A helix studded with glutamates and a loop rich in proline make different demands on a binder: the carboxylates need hydrogen-bond donors, while the loop offers mostly backbone and small nonpolar surfaces. Both lie at this site on EDF46_0786, a UPF0102 protein from Actinomycetes, and the binder is a nanobody. All structures and binding changes here are computed, not measured.

Target: MTEDRTHSSPDRGSSPDRGSRLELGAAGEEIAAEYLRECGYRVLARNWRCPEGEIDIVVADDDWVVVVEVKTRSSHAAGHPFESVTPTKLARLRRLTGAWARENPREGSRLRVDAVAVTVAGTAPPTVEHLENVA

Starting nanobody: QVQLQESGGGLVQAGGSLRLSCAVSGIPASSLSTYWYRQAPGKQRELVAIIFSSGKIDYADSAKGRFTISRDNTKNTVYLQMDNLKPEDTAVYYCNARRLFTNYWGQGTQVTVSS

Structure prediction before any mutation:
């Protein structure tokens, strides 16, 4: 993004009409986090890193710890965001989930991996699609 | 019942400033993400700025450096401060808020920037 050492800093992109683009990934992750809170989860971590990679969002309720992969798109025309969640990527998400659990043990909770797709088209309010237990 | 009401539009000379308000009733504004959109005649509506319920803020490139979104929880109102206005900022400005799968819209407020 456009700057964030502060988000009110210089233009990114710099061309004439360069100017209507949001920071899609950051907006999508924030929208996903808001959606998950409205579903009753607490957010435990965002953008959590370990040597094996990064988890976008980790949430929990009384029964579950959920690792959430967030996919953001700017239009509905390209293929469905969940169609890019391949077996190789799911295996990686399972490994990341194990890494989280080793560093953050939580007795009595079950582990789950979900995917959340956010569409931020800019001409209409965002939409959210949520697929539970993808791995 | 959640309702949004925009105000603060008007006629202003290029280079001037306006402060738009989106008064929220029925729910704390801090529990919603509020989006400012604008639509010029004959053009598609475009997103200008977002303030999320968390307080995080994002701007479209056309707004960066000139517009500031903010929320006053004591007045339950979201603001869009628009500085250094240009004729191309002429549009109807709408606030929108989203909670779960429900979208709330204001009626819009006209901003006209004369050269």
């Amino acid at each position: 993004m456009t700057e964030d050492r502060t988000h009110s800093s210089p233009d990114r992109g710099s061309s004439p009409d360069r100017g209507s683009r949001l920071e899609l990934g950051a907006a999508g992750e924030e929208i996903a986090a808001e959606y998950l809170r409205e579903c009753g989860y607490r957010v435990l971590a965002r953008n959590w890193r370990c040597p094996e990679g990064e988890i976008d969002i980790v949430v929990a309720d009384d029964d579950w710890v959920v690792v959430v992969e967030v996919k953001t798109r700017s239009s509905h025309a390209a293929g469905h965001p969940f169609e890019s969640v391949t077996p190789t990527k799911l295996a990686r998400l399972r490994r990341l989930t194990g890494a989280w659990a080793r560093e953050n043990p939580r007795e009595g909770s079950r582990l789950r991996v979900d995917a959340v797709a956010v569409t931020v088209a800019g001409t209409a309010p965002p939409t959210v699609e949520h697929l539970e237990n993808v791995a | 019942q959640v309702q949004l009401q925009e105000s603060g539009g008007g006629l202003v000379q290029a280079g001037g400033s306006l402060r738009l308000s989106c008064a929220v009733s029925g729910i704390p504004a801090s529990s919603l993400s509020t989006y400012w959109y604008r639509q010029a005649p004959g053009k598609q509506r475009e997103l200008v700025a977002i303030i999320f319920s968390s307080g995080k803020i994002d701007y479209a490139d056309s707004a960066k450096g000139r517009f500031t979104i903010s929320r006053d929880n004591t007045k339950n109102t979201v603001y869009l401060q628009m500085d250094n206005l240009k004729p191309e900022d002429t549009a109807v400005y709408y606030c929108n808020a989203r909670r779960l799968f429900t979208n709330y819209w204001g009626q819009g407020t006209q901003v006209t920037v004369s050269s």

Numbering runs sequentially along each chain, not by an antibody scheme. The nanobody's CDRs meet the target helix from Ala27 to Glu38, while its framework and part of CDR3 lie along the target loop from Gly122 to Pro126. Mutations always refer to the binder, and each step is compared with the parent sequence, the best design so far.

The first step pairs S33I with Y59K. Ser33 in CDR1 hydrogen-bonds to target Glu34, and Tyr59 in CDR2 has no steady contact. Against the parent sequence, the prediction is far worse. The variant has no reliable pose. Isoleucine lacks the hydroxyl that meets Glu34, but either mutation could be responsible.

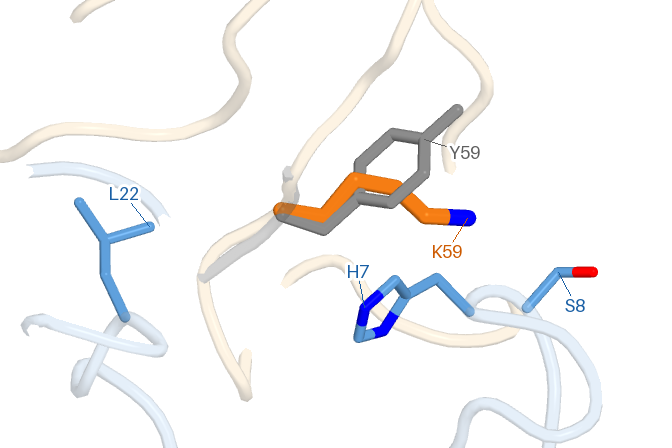
Y59K overlaid on the parent pose near target His7, Ser8 and Leu22, with the old side chain gray, the new one orange and the target blue. These views use one predicted model apiece and draw its polar contacts as dashes; the discussion ignores those that don't recur across predictions.

Next, Y59N changes that tyrosine alone. The computed binding call is weakened, and the pose becomes uncertain. The contacts do not explain this; the ring may support the nanobody's own structure.

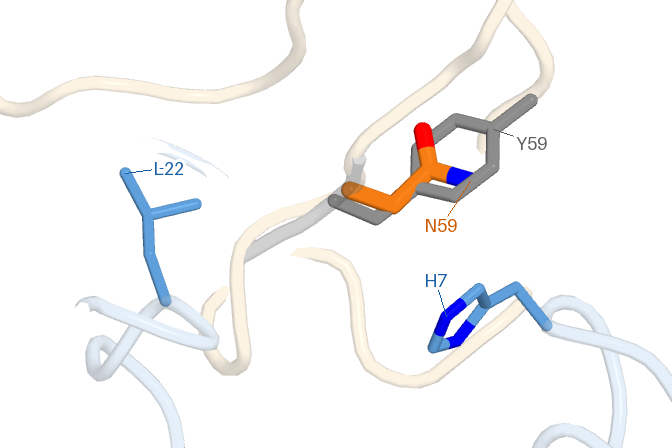
Y59N overlaid on the parent pose near target His7 and Leu22.

Y59V comes with R98D, which replaces a CDR3 arginine hydrogen-bonded to the backbone of target Pro126. According to the prediction, this variant binds far worse. No placement is convincing. Aspartate cannot donate to a backbone carbonyl, though the valine may also contribute.

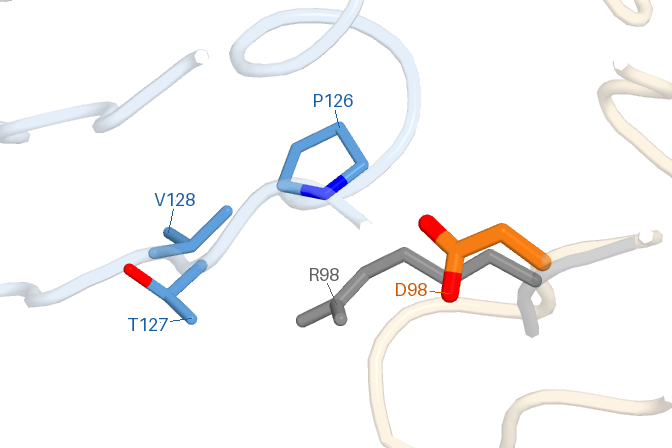
R98D overlaid on the parent pose near target Pro126, Thr127 and Val128.

R98K tests the same Pro126 contact while keeping the positive charge. It is predicted to be far worse than the parent, with no dependable pose. Charge alone is evidently insufficient, so the reach and flat, multi-donor shape of the guanidinium probably matter.

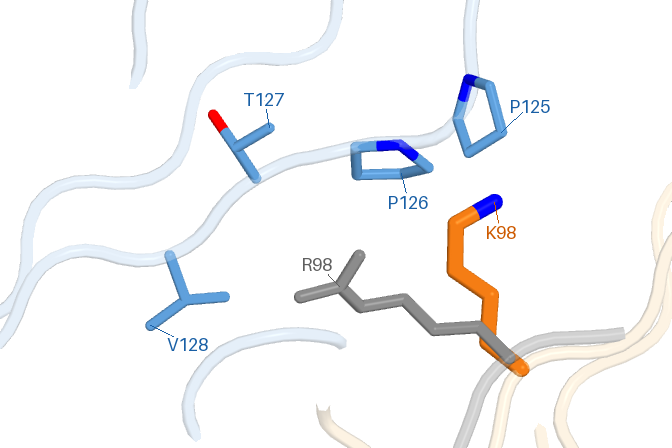
R98K overlaid on the parent pose near target Pro125 to Val128.

S54P and L100M follow. Ser54 in CDR2 hydrogen-bonds to target Glu30, while Leu100 in CDR3 rests against Glu38 and bonds to it through the backbone. Modelled binding is greatly weakened, and the complex does not settle. Proline removes a donor and constrains the loop, a plausible cause that cannot be separated from the methionine.

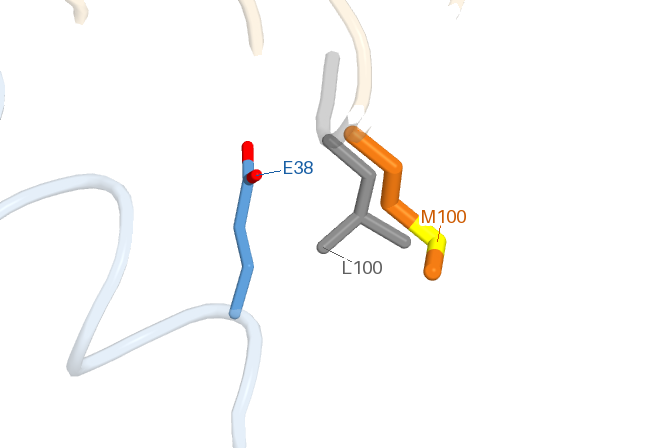
L100M overlaid on the parent pose beside target Glu38.

N103L alters a CDR3 asparagine lying against target Pro125. The variant is expected to bind far worse, and it cannot be placed reliably. Leucine would seem a natural partner for proline, so the contact offers no explanation; the amide may help shape CDR3.

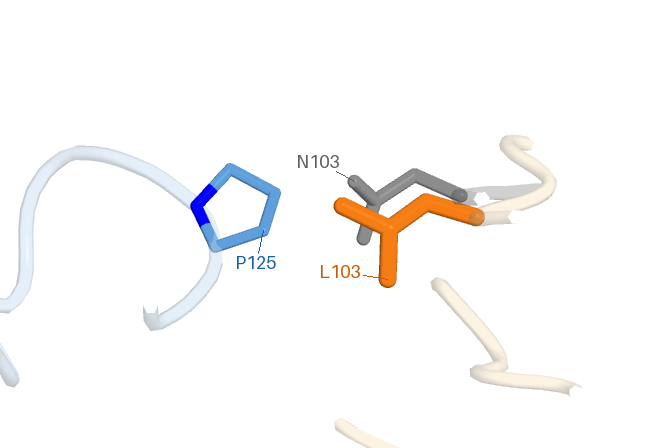
N103L overlaid on the parent pose beside target Pro125.

L32A trims a CDR1 leucine with no steady target contact. Against the parent, the prediction is far better, and the mutation is carried forward. Ala32 makes no steady contact either, but binder Phe101 now leans on target Glu38. The smaller residue may give CDR3 room to settle against the helix.

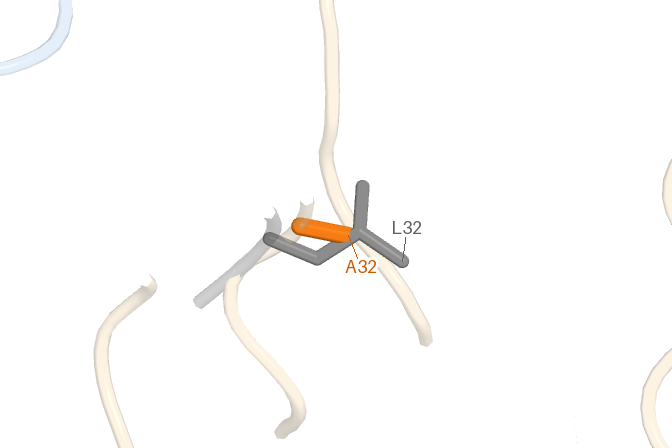
L32A, with no target residue close enough to be drawn.

S53T and I57T arrive together in CDR2. Ser53 bonds to target Glu34 through both backbone and side chain, while Ile57 has no steady contact. The computed call is improved, and both join the parent sequence. Thr53 keeps the Glu34 bonds and Thr57 gains no contact. Branching at 53 might steady the hydroxyl, or a polar residue might suit 57; the credit cannot be divided.

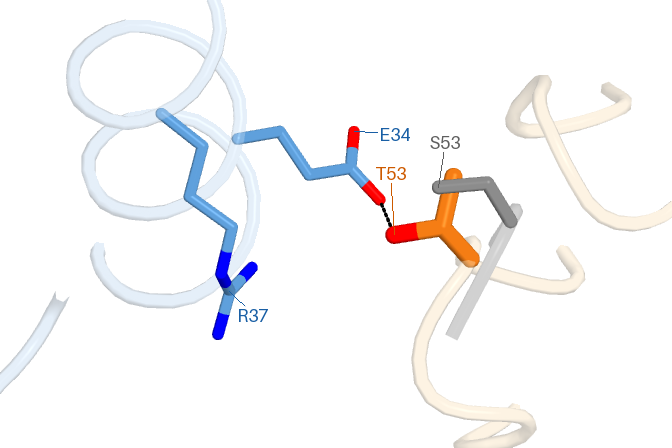
S53T beside target Glu34 and Arg37.

S54R replaces the serine bonded to target Glu30 with a long cation. According to the prediction, it binds far worse. The nanobody adopts a different pose, where Arg54 touches target Cys39, hydrogen-bonds to Tyr41 and forms a salt bridge with Glu132, but also approaches the like-charged Arg112. The original arrangement seems to need a small donor here.

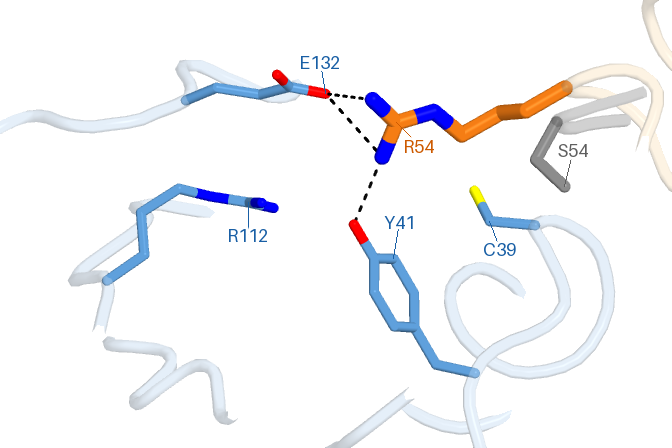
S54R near target Cys39, Tyr41, Arg112 and Glu132, with the old binder overlaid on the new pose.

N96K and F101L both change CDR3. Asn96 only grazes target Pro125, whereas Phe101 covers target Tyr35, Glu38 and Cys39 and makes a backbone bond to Glu38. The predicted result is far worse than the parent, without a trustworthy pose. Leucine may cover the patch poorly, or lysine may bring an unpaired charge near the proline.

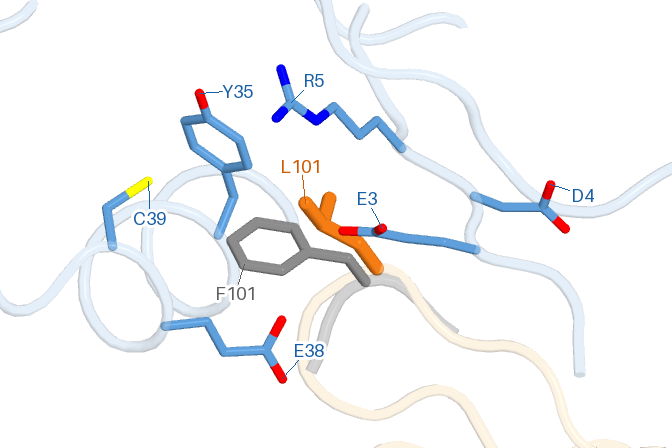
F101L overlaid on the parent pose near target Tyr35, Glu38, Cys39 and Glu3 to Arg5.

R98L and N103H replace the residues bonded to target Pro126 and lying on Pro125, respectively. Modelled binding is much weakened, and no pose is well defined. This is consistent with a need for arginine at 98, although the histidine's share is unknown.

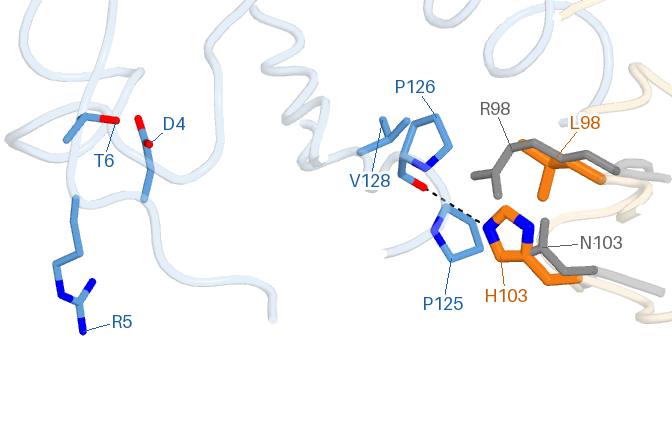
R98L and N103H near target Pro125, Pro126, Val128 and Asp4 to Thr6.

T53S restores the serine facing target Glu34, together with Y59N at a tyrosine that now brushes target Arg21 and Leu22. The variant is expected to bind worse. Ser53 retains both kinds of bond to Glu34, and Asn59 brushes only Leu22. Since Y59N was unfavorable alone, the loss need not come from position 53.

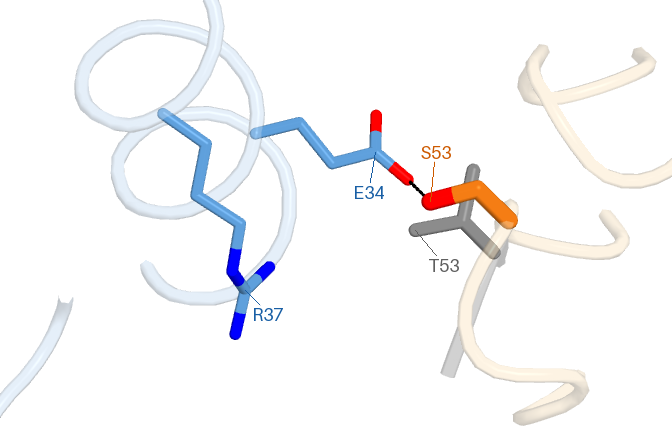
T53S beside target Glu34 and Arg37.

L100F and Y104W enlarge CDR3 side chains. Leu100 has its backbone bond to target Glu38, and Tyr104 has no steady contact. Against the parent, the prediction is far worse, with the placement unresolved. Added bulk at either position could distort the loop.

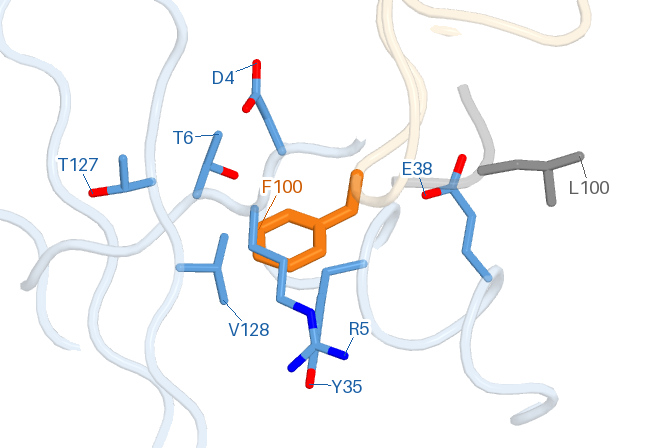
L100F overlaid on the parent pose, with target Tyr35, Glu38, Thr127 and Val128 among the residues drawn.

D58V changes a CDR2 aspartate that touches target Leu22 and hydrogen-bonds to the backbone of Glu23. The computed call is improved, and the valine is kept. The pose shifts: Val58 sits against target Glu23 and Ala27, binder Asp61 bonds to Ser20, and binder Lys64 reaches Glu23. Binder Leu47 leaves Leu22, and binder Lys56 loses a salt bridge with Glu30. Removing an acid beside an acidic helix, and offering Ala27 a nonpolar partner, probably outweighs those losses.

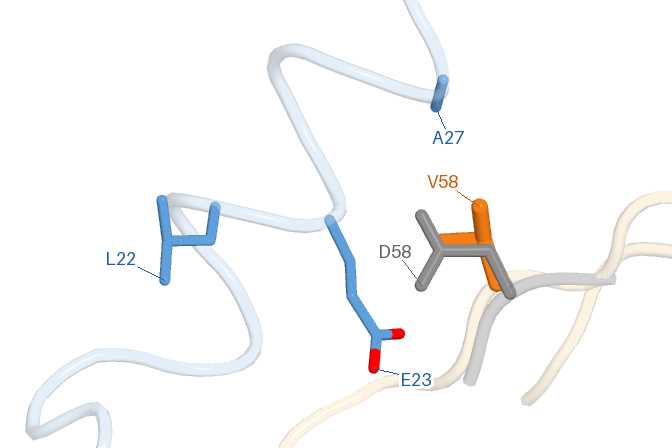
D58V beside target Leu22, Glu23 and Ala27.

F52M is combined with F101L. Phe52 in CDR2 spans target Ala27, Glu30, Ile31 and Glu34, while Phe101 covers Tyr35, Glu38 and Cys39. According to the prediction, the variant binds far worse. Met52 touches only Glu30, and Leu101 keeps just Tyr35 and the backbone bond to Glu38. Binder Val58, Asp61 and Lys64 also lose contacts with Ala27, Ser20 and Glu23. Neither replacement appears to match a ring's breadth.

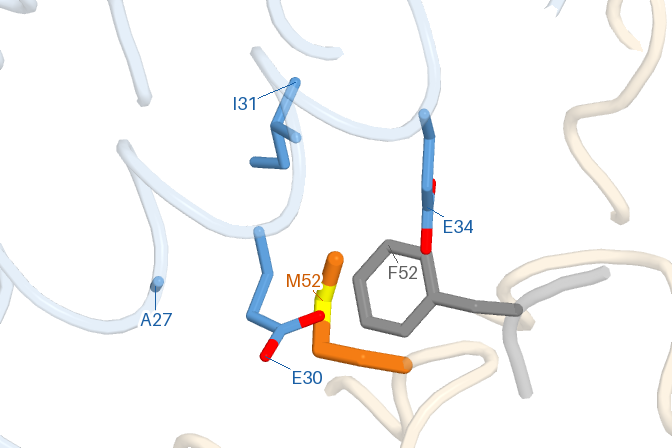
F52M beside target Ala27, Glu30, Ile31 and Glu34.

N96L and N103V put nonpolar side chains where Asn96 grazes target Pro125 and Asn103 rests on it. The predicted result is worse than the parent. Both new residues contact Pro125 and binder Lys56 regains its Glu30 salt bridge, but binder Arg98 no longer lies against Pro126. Extra nonpolar contact may come at the cost of the arginine's position.

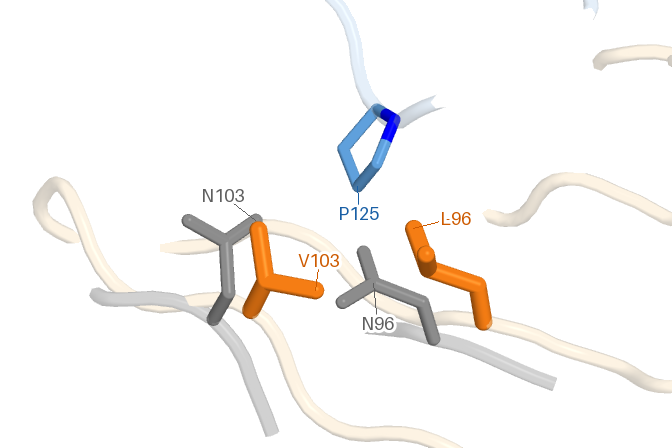
N96L and N103V beside target Pro125.

F52L changes only the ring spanning target Ala27, Glu30, Ile31 and Glu34. Modelled binding is greatly weakened. Leu52 reaches the glutamates but misses Ala27 and Ile31. Farther away, binder Asp61 loses its bond to Ser20 and binder Arg98 loses its hold on Pro126. As with methionine, the nonpolar patch is left uncovered, suggesting that the ring seats the whole nanobody.

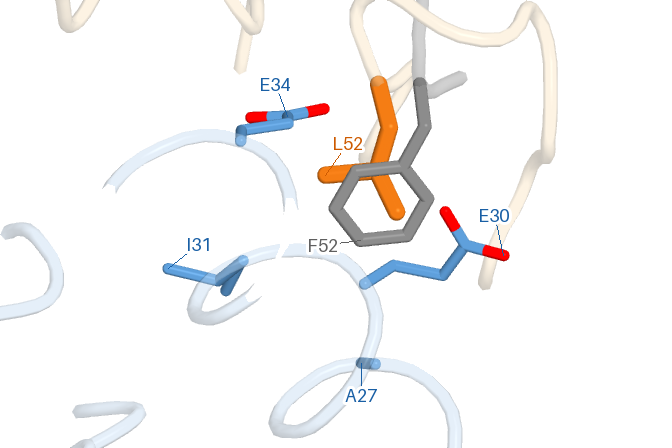
F52L beside target Ala27, Glu30, Ile31 and Glu34.

The best design carries L32A, S53T, I57T and D58V. It is predicted to bind far better than the start, with a confidently modelled interface.

Final nanobody: QVQLQESGGGLVQAGGSLRLSCAVSGIPASSASTYWYRQAPGKQRELVAIIFTSGKTVYADSAKGRFTISRDNTKNTVYLQMDNLKPEDTAVYYCNARRLFTNYWGQGTQVTVSS

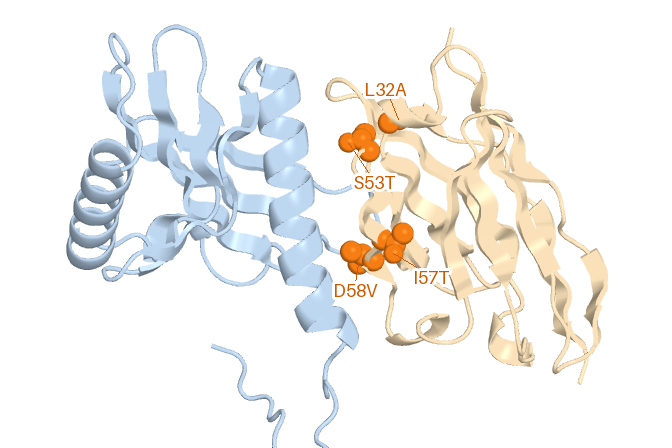
The final complex, with the target pale blue, the binder pale orange and the mutated side chains as orange spheres.

Along the target helix, the predictions favor aromatic rings flanked by small hydroxyl donors. Binder Phe52 covers Ala27 and Ile31, and binder Phe101 covers Tyr35, Glu38 and Cys39, though only the former was tested alone. Binder Ser33 and Thr53 serve Glu34, Ser54 serves Glu30, and the backbone at 100 and 101 holds Glu38. Toward the start of the helix, valine is preferred to aspartate at binder position 58, with Asp61 meeting target Ser20 and Lys64 pairing with Glu23.

At the target loop, the predictions favor binder Arg98 on Pro126 and Asn103 on Pro125, supported by binder Tyr35, Tyr37, Gln44, Arg45, Leu47 and Trp105, none of which was varied. They also favor alanine over leucine at binder position 32 and retaining Tyr59, whose backbone ends up bonded to target Glu23. They disfavor aliphatic replacements for Phe52, arginine at 54, even a conservative lysine at 98, and nonpolar substitutes for the asparagines beside target Pro125.